User: How can a nanobody grip a site where exposed tryptophans and other nonpolar side chains lie among polar groups on beta strands? The target is a CBM2 domain-containing protein from Actinomycetes.

Target sequence: MQPTTPAGACTATLRTTGTWPGGFQAEVTVTAGSAGLSGWTVGWSSSSFTVSQLWSGEVSSSGSGVTVRNAAWNGTLPAGGSTTFGFIGTGTPATPTLSCA

Starting nanobody: QVQLQESGGGLVQPGGSLRLSCAASGFTDDSYLESWVRQAPGEGREWVSYIIPSAGIIYYARSVKGRFTIARDNVKNTLYLLMDSLKSDDTAVYYCARISFSRYSGRSETHWGQGTQVTVSS

Model: It has to cover the oily surfaces while leaving the polar groups a partner or access to water. Every structure and binding effect described here comes from computation rather than experiment. Numbering is sequential along each chain, with no antibody scheme, and residues belong to the binder unless marked as the target's.

At the start, L33, W47, Y50 and I99 surround target W20. W47 and Y59 rest on target P21, and F101 lies against target W55 and I88. S54 hydrogen-bonds to target Q53, while CDR3 forms hydrogen bonds with target Q25, W55 and S56. Each round mutates the incumbent, the best design so far, and is judged against it.

User: Does Y59V hurt or help binding to the target?

Model: It hurts predicted binding, so the starting design stays. Y59, in CDR2, rests on target P21, and aromatic rings pair well with proline. The shorter valine probably cannot supply that surface, although the variant has no reliable placement from which to read contacts.

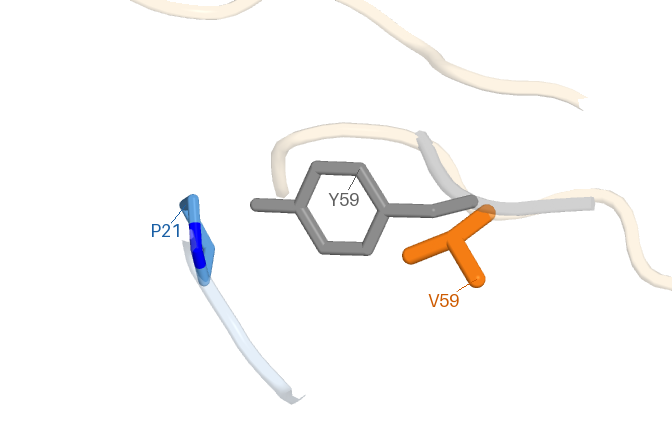
Y59V near target P21, with the variant laid onto the earlier pose, the old side chain gray, the new one orange and the target blue. Each close-up shows one of several predicted models, with close polar atoms joined by dashes; the text follows the consensus of the predictions, so the two can differ.

User: Is I57L beneficial, detrimental or neutral?

Model: Neutral, by prediction, and I57 stays. This CDR2 isoleucine grazes target S52 and T90, whereas leucine settles against target S52. Rearranging a hydrocarbon beside small polar residues apparently gains little.

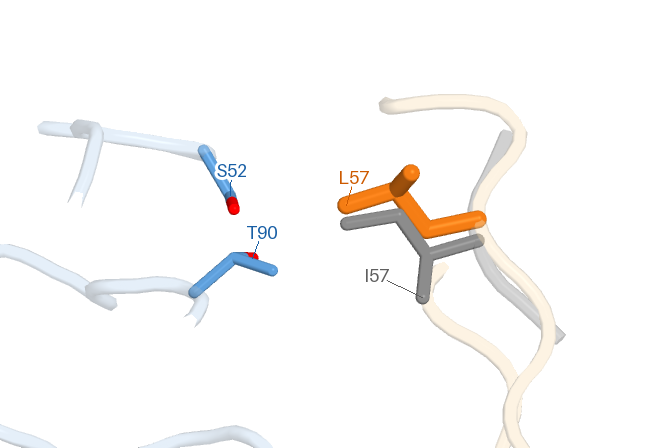
I57L with target S52 and T90.

User: How would binding shift if the binder took on S31I?

Model: It is predicted to strengthen greatly, and S31I joins the incumbent. The CDR1 serine only brushes target Q53, while isoleucine lies against both Q53 and W55 of the target. The gain plausibly comes from a larger nonpolar side chain covering part of an exposed indole ring.

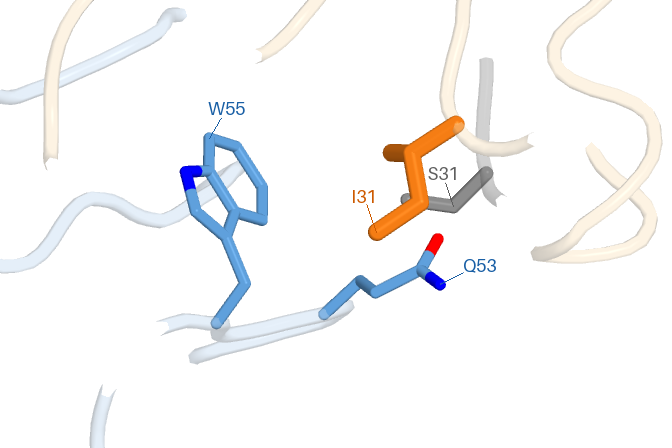
S31I with target Q53 and W55.

User: Does D30P weaken the interaction?

Model: Yes, the predicted interaction weakens sharply, so D30 stays. This CDR1 aspartate has no lasting target contact and the variant's pose is uncertain, so contacts do not explain the loss. Proline may bend the backbone unfavorably next to I31.

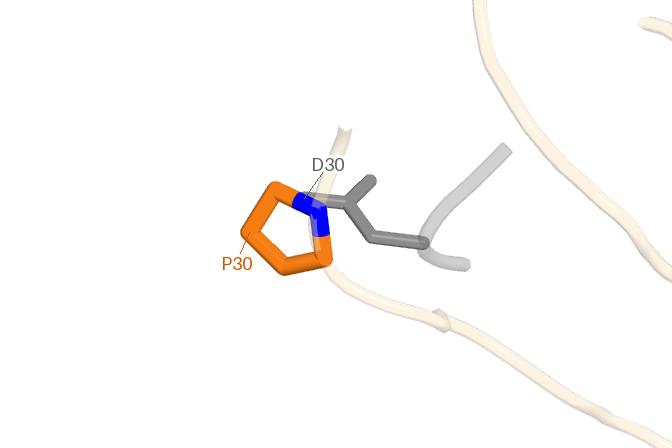
D30P, with no target residue close enough to draw.

User: Say whether S105G hurts or helps.

Model: It helps predicted binding and is carried forward with S31I. Serine and glycine at this CDR3 position both make backbone hydrogen bonds to target W55 and S56, and G106 loses one to target T84. The contacts therefore do not account for the gain. Glycine may let the loop turn with less strain.

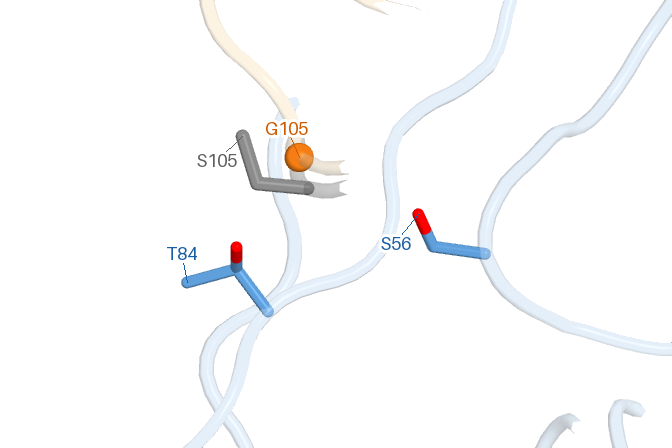
S105G with target S56 and T84.

User: Choose a label for Y104G with R107D: beneficial, detrimental or neutral.

Model: Detrimental in the prediction, so the pair is dropped. In CDR3, Y104 leans on target W73, and R107 skims target Q25 and E27. Neither replacement keeps a steady contact, and the G105 backbone loses its hydrogen bond to target W55. Removing the aromatic contact is a plausible cost, but the two mutations cannot be separated here.

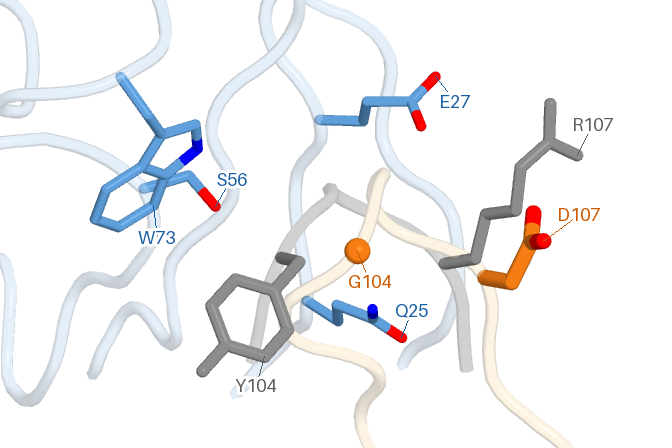
Y104G and R107D with target Q25, E27, S56 and W73.

User: How would binding shift with I31P and Y104G together?

Model: It is expected to weaken greatly, and the incumbent holds. Proline keeps the contact that I31 makes with target Q53 but gives up target W55, while glycine leaves target W73. I52 also comes off target I88, and G105 loses its backbone bond to target W55. Less coverage of both tryptophans may explain the loss, though each mutation's share is unknown.

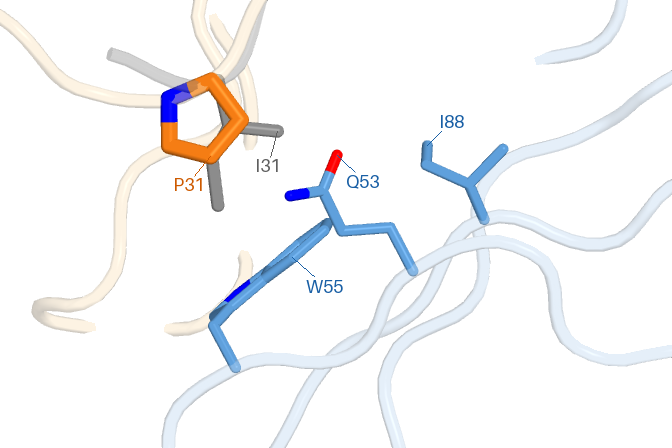
I31P with target Q53, W55 and I88.

User: Does Y59V weaken the interaction now that I31 and G105 are present?

Model: Yes, the modelled interaction weakens severely, and Y59 stays. The ring that meets target P21 is gone, and again no dependable pose emerges. The gains in CDR1 and CDR3 do not appear to make this tyrosine dispensable.

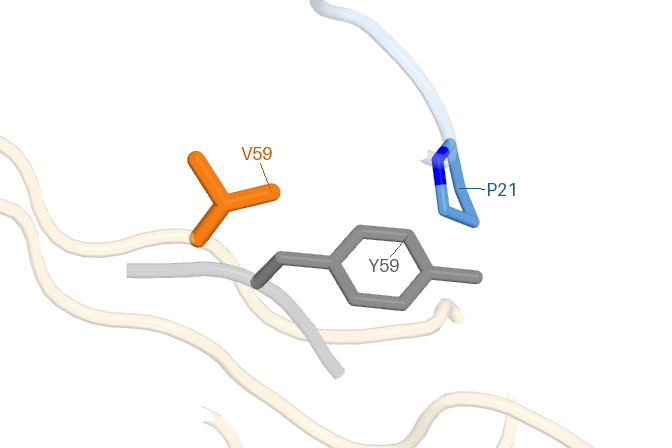
Y59V with target P21.

User: Does Y104G combined with E109Y hurt or help?

Model: It hurts predicted binding badly, and neither mutation is kept. The contact between Y104 and target W73 disappears, while CDR3 position 109 has no stable target contact as either glutamate or tyrosine. The added ring thus seems no substitute for the one removed, and it may carry a cost of its own.

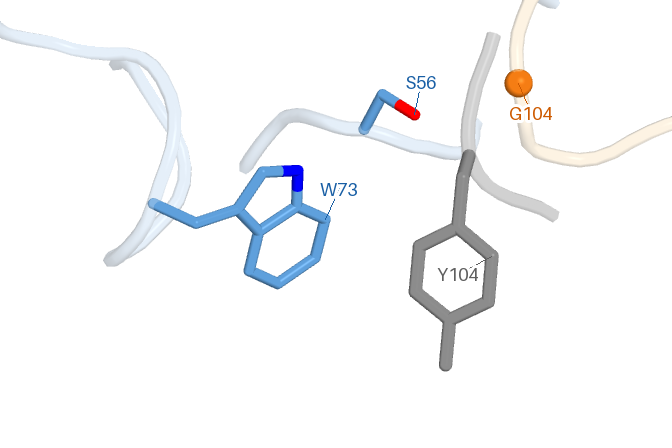
Y104G with target S56 and W73.

User: Which label fits G106P: beneficial, detrimental or neutral?

Model: Detrimental, as computed, so G106 stays. In the incumbent, this CDR3 glycine hydrogen-bonds through its backbone to target Q25. Proline merely grazes target E27, and neighboring G105 loses its bond to target W55. Proline lacks an amide hydrogen and restricts the backbone, either of which could upset a loop that binds through its main chain.

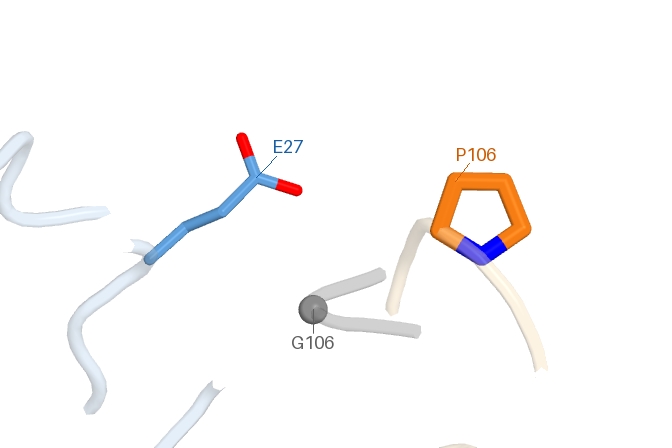
G106P near target E27, with the old binder laid onto the new pose.

User: What would F101Q do to binding?

Model: Predicted binding would fall steeply, so the incumbent stands. F101 reaches from CDR3 into a patch formed by target W20, Q25, W55 and I88, where glutamine finds no steady contact. The binder shifts: I31 leaves target Q53 and W55 as Y32 takes its place, L33 meets target I88, and Y50 stops resting on target P21. A polar amide seems a poor anchor for this largely nonpolar patch.

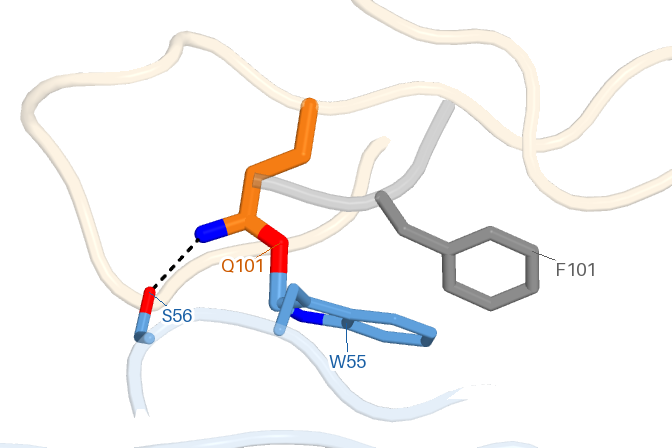
F101Q near target W55 and S56, with the old binder laid onto the new pose.

User: Do Y104G and G106P together weaken the interaction?

Model: Yes, the computed interaction weakens, and both are discarded. Position 104 loses target W73, and position 106 trades its backbone bond to target Q25 for a glancing contact with target R15. G105 again loses its bond to target W55. A new hydrogen bond from the A55 backbone to target Q53 apparently cannot offset the disturbed CDR3.

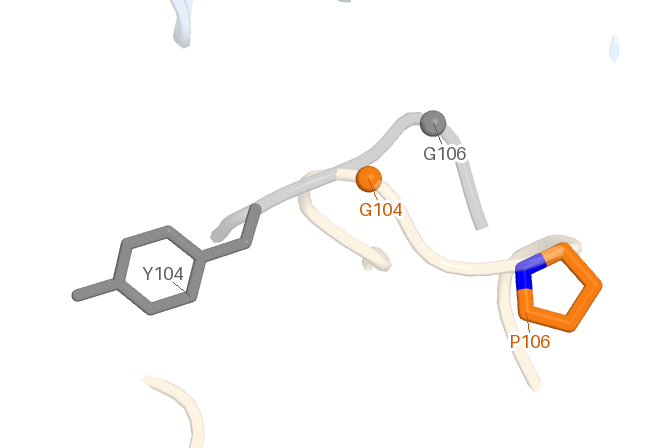
G106P and Y104G, with the old binder laid onto the new pose and no target residue close enough to draw.

User: Does A55N with G105S hurt or help?

Model: It hurts greatly in the prediction, leaving the incumbent unchanged. A55, in CDR2, lightly touches target S52 and Q53, and G105 bonds to target W55 and S56. Neither replacement holds a contact. The pose moves, pulling I31 off target Q53 and W55 and I52 off target I88, while Y32 meets target Q53 and I88 and I99 meets target Q25. Restoring serine undoes an earlier gain, but asparagine may contribute too.

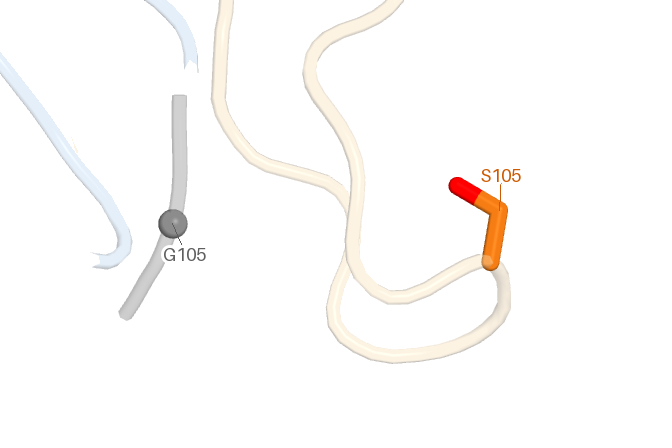
G105S, with the old binder laid onto the new pose and no target residue within drawing range.

User: Are L33F and S108T together beneficial, detrimental or neutral?

Model: Strongly detrimental, by prediction, and neither is adopted. L33 in CDR1 sits against target W20, and S108 in CDR3 hydrogen-bonds to target Q25. Both replacements add bulk, so crowding is possible, but without a trustworthy pose the cause remains open.

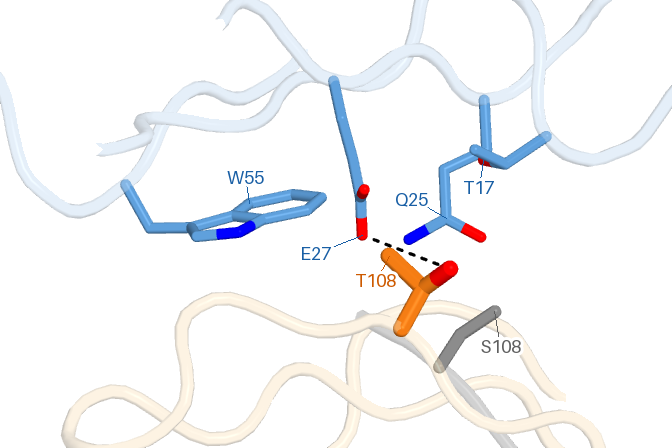
S108T with target T17, Q25, E27 and W55.

User: How would binding respond to I57F?

Model: It is expected to weaken, so I57 remains. Phenylalanine loses even the light contact that isoleucine has with target S52 and T90. A55 gains contact with target Q53, but I31 loses it, and I52 leaves target I88. Since leucine is tolerated here, the larger ring may be unsettling its neighbors.

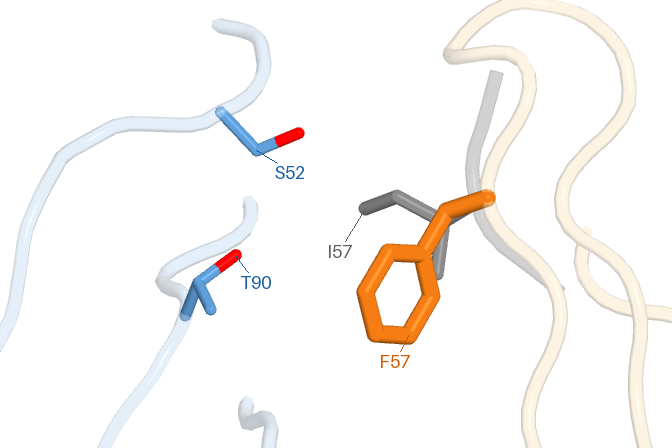
I57F with target S52 and T90.

User: Does G106Y weaken the interaction?

Model: Yes, it weakens the predicted interaction, and glycine is retained. Tyrosine lies against target E27, but the backbone bonds from position 106 to target Q25 and from G105 to target W55 both vanish. Proline costs the same bonds, which suggests that glycine's small size or flexibility matters more than simply having an amide hydrogen.

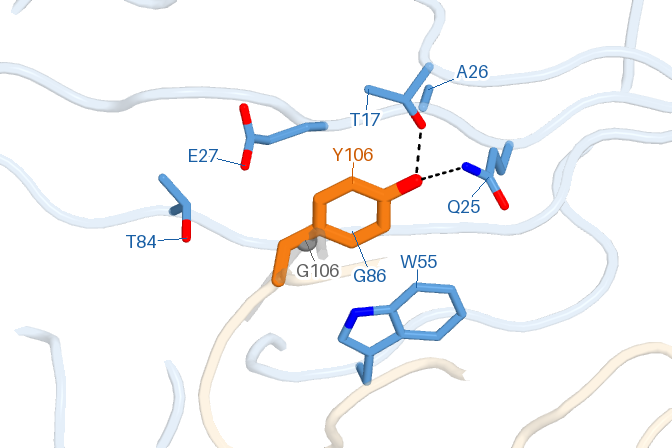
G106Y with nearby target residues, including T17, Q25, E27 and W55.

User: Say whether F101I with R107D hurts or helps.

Model: It helps predicted binding, and both mutations join the incumbent. Isoleucine keeps position 101 against target Q25, W55 and I88, though it no longer reaches target W20. Where R107 only skims target Q25 and E27, aspartate forms a salt bridge with target R15. S108 also gains a backbone-to-backbone hydrogen bond with target T17.

These gains seem to outweigh the lost contacts of I31 with target Q53 and I99 with target W20, and the lost S102 backbone bond to target W55. Neither mutation can take the credit alone. D107 makes no steady contact when paired with Y104G, so its salt bridge probably depends on the rest of the loop.

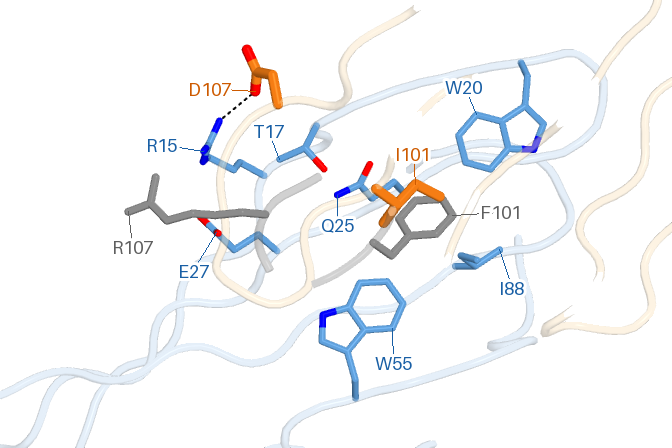
F101I and R107D with target R15, T17, W20, Q25, E27, W55 and I88.

User: Would you label A55K beneficial, detrimental or neutral?

Model: Highly detrimental, as modelled, so A55 stays. Alanine now fits against target Q53, where a long, charged lysine may be hard to accommodate. That reading is tentative because the variant cannot be placed reliably.

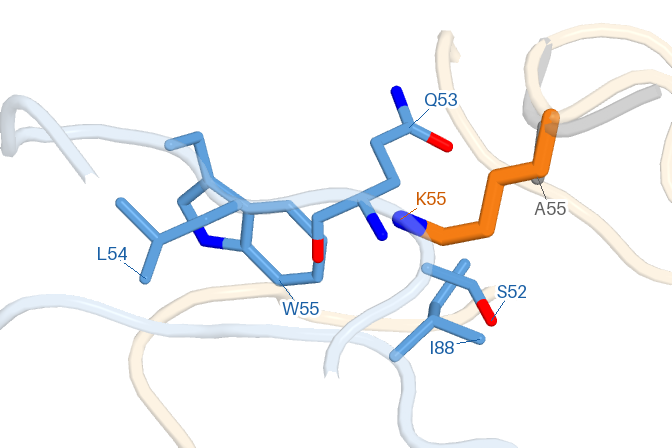
A55K near target S52, Q53, L54, W55 and I88, with the variant laid onto the earlier pose.

User: How would binding shift if the binder took on Y59S and G105R?

Model: It is predicted to weaken greatly, and the incumbent remains. Serine removes the ring that rests on target P21, while arginine replaces a flexible glycine that now just brushes target E27. Both losses would fit earlier rounds, but the pose is uncertain and neither mutation is tested alone.

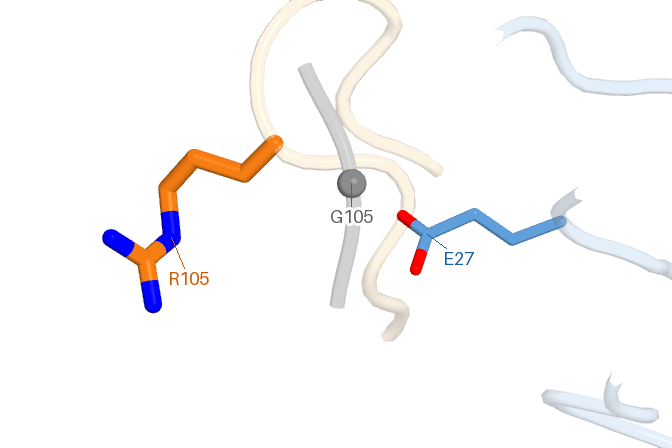
G105R near target E27, with the variant laid onto the earlier pose.

User: Which design is best overall?

Model: The one carrying S31I, F101I, S105G and R107D. Its predicted binding is far better than that of the starting design, and its interface is modelled with confidence.

Final sequence: QVQLQESGGGLVQPGGSLRLSCAASGFTDDIYLESWVRQAPGEGREWVSYIIPSAGIIYYARSVKGRFTIARDNVKNTLYLLMDSLKSDDTAVYYCARISISRYGGDSETHWGQGTQVTVSS

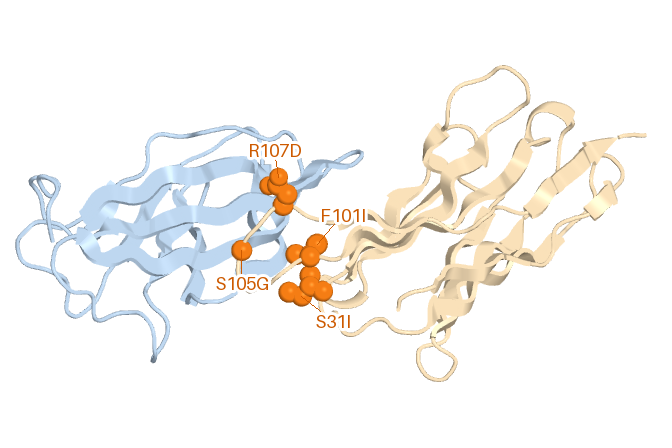
The final complex, with the target pale blue, the binder pale orange and the side chains that differ from the start as orange spheres.

User: What does this target want from a binder?

Model: The predictions favor nonpolar cover over two neighboring patches. L33, W47, Y50 and I52 enclose target W20, while the rings of W47, Y50 and Y59 meet target P21. I31, I101 and R103 cover target W55, with I52 and I101 on target I88. Isoleucine suits position 31, and position 101 appears to need a hydrophobic side chain, though not necessarily an aromatic one.

Around those patches, the favored design pairs S54 with target Q53, the G106 backbone with target E27, S108 with the backbone of target T17, and an acidic D107 with target R15. Glycine is preferred at 105 and 106, a small alanine at 55 and an aliphatic residue at 57.

The predictions disfavor shrinking Y59, placing glutamine at 101, introducing proline at 30 or 106, and adding bulk at 55, 57 or 106. Y104 is also worth keeping, since every variant lacking it fares worse, although it is never mutated alone and is not among the final design's main contacts.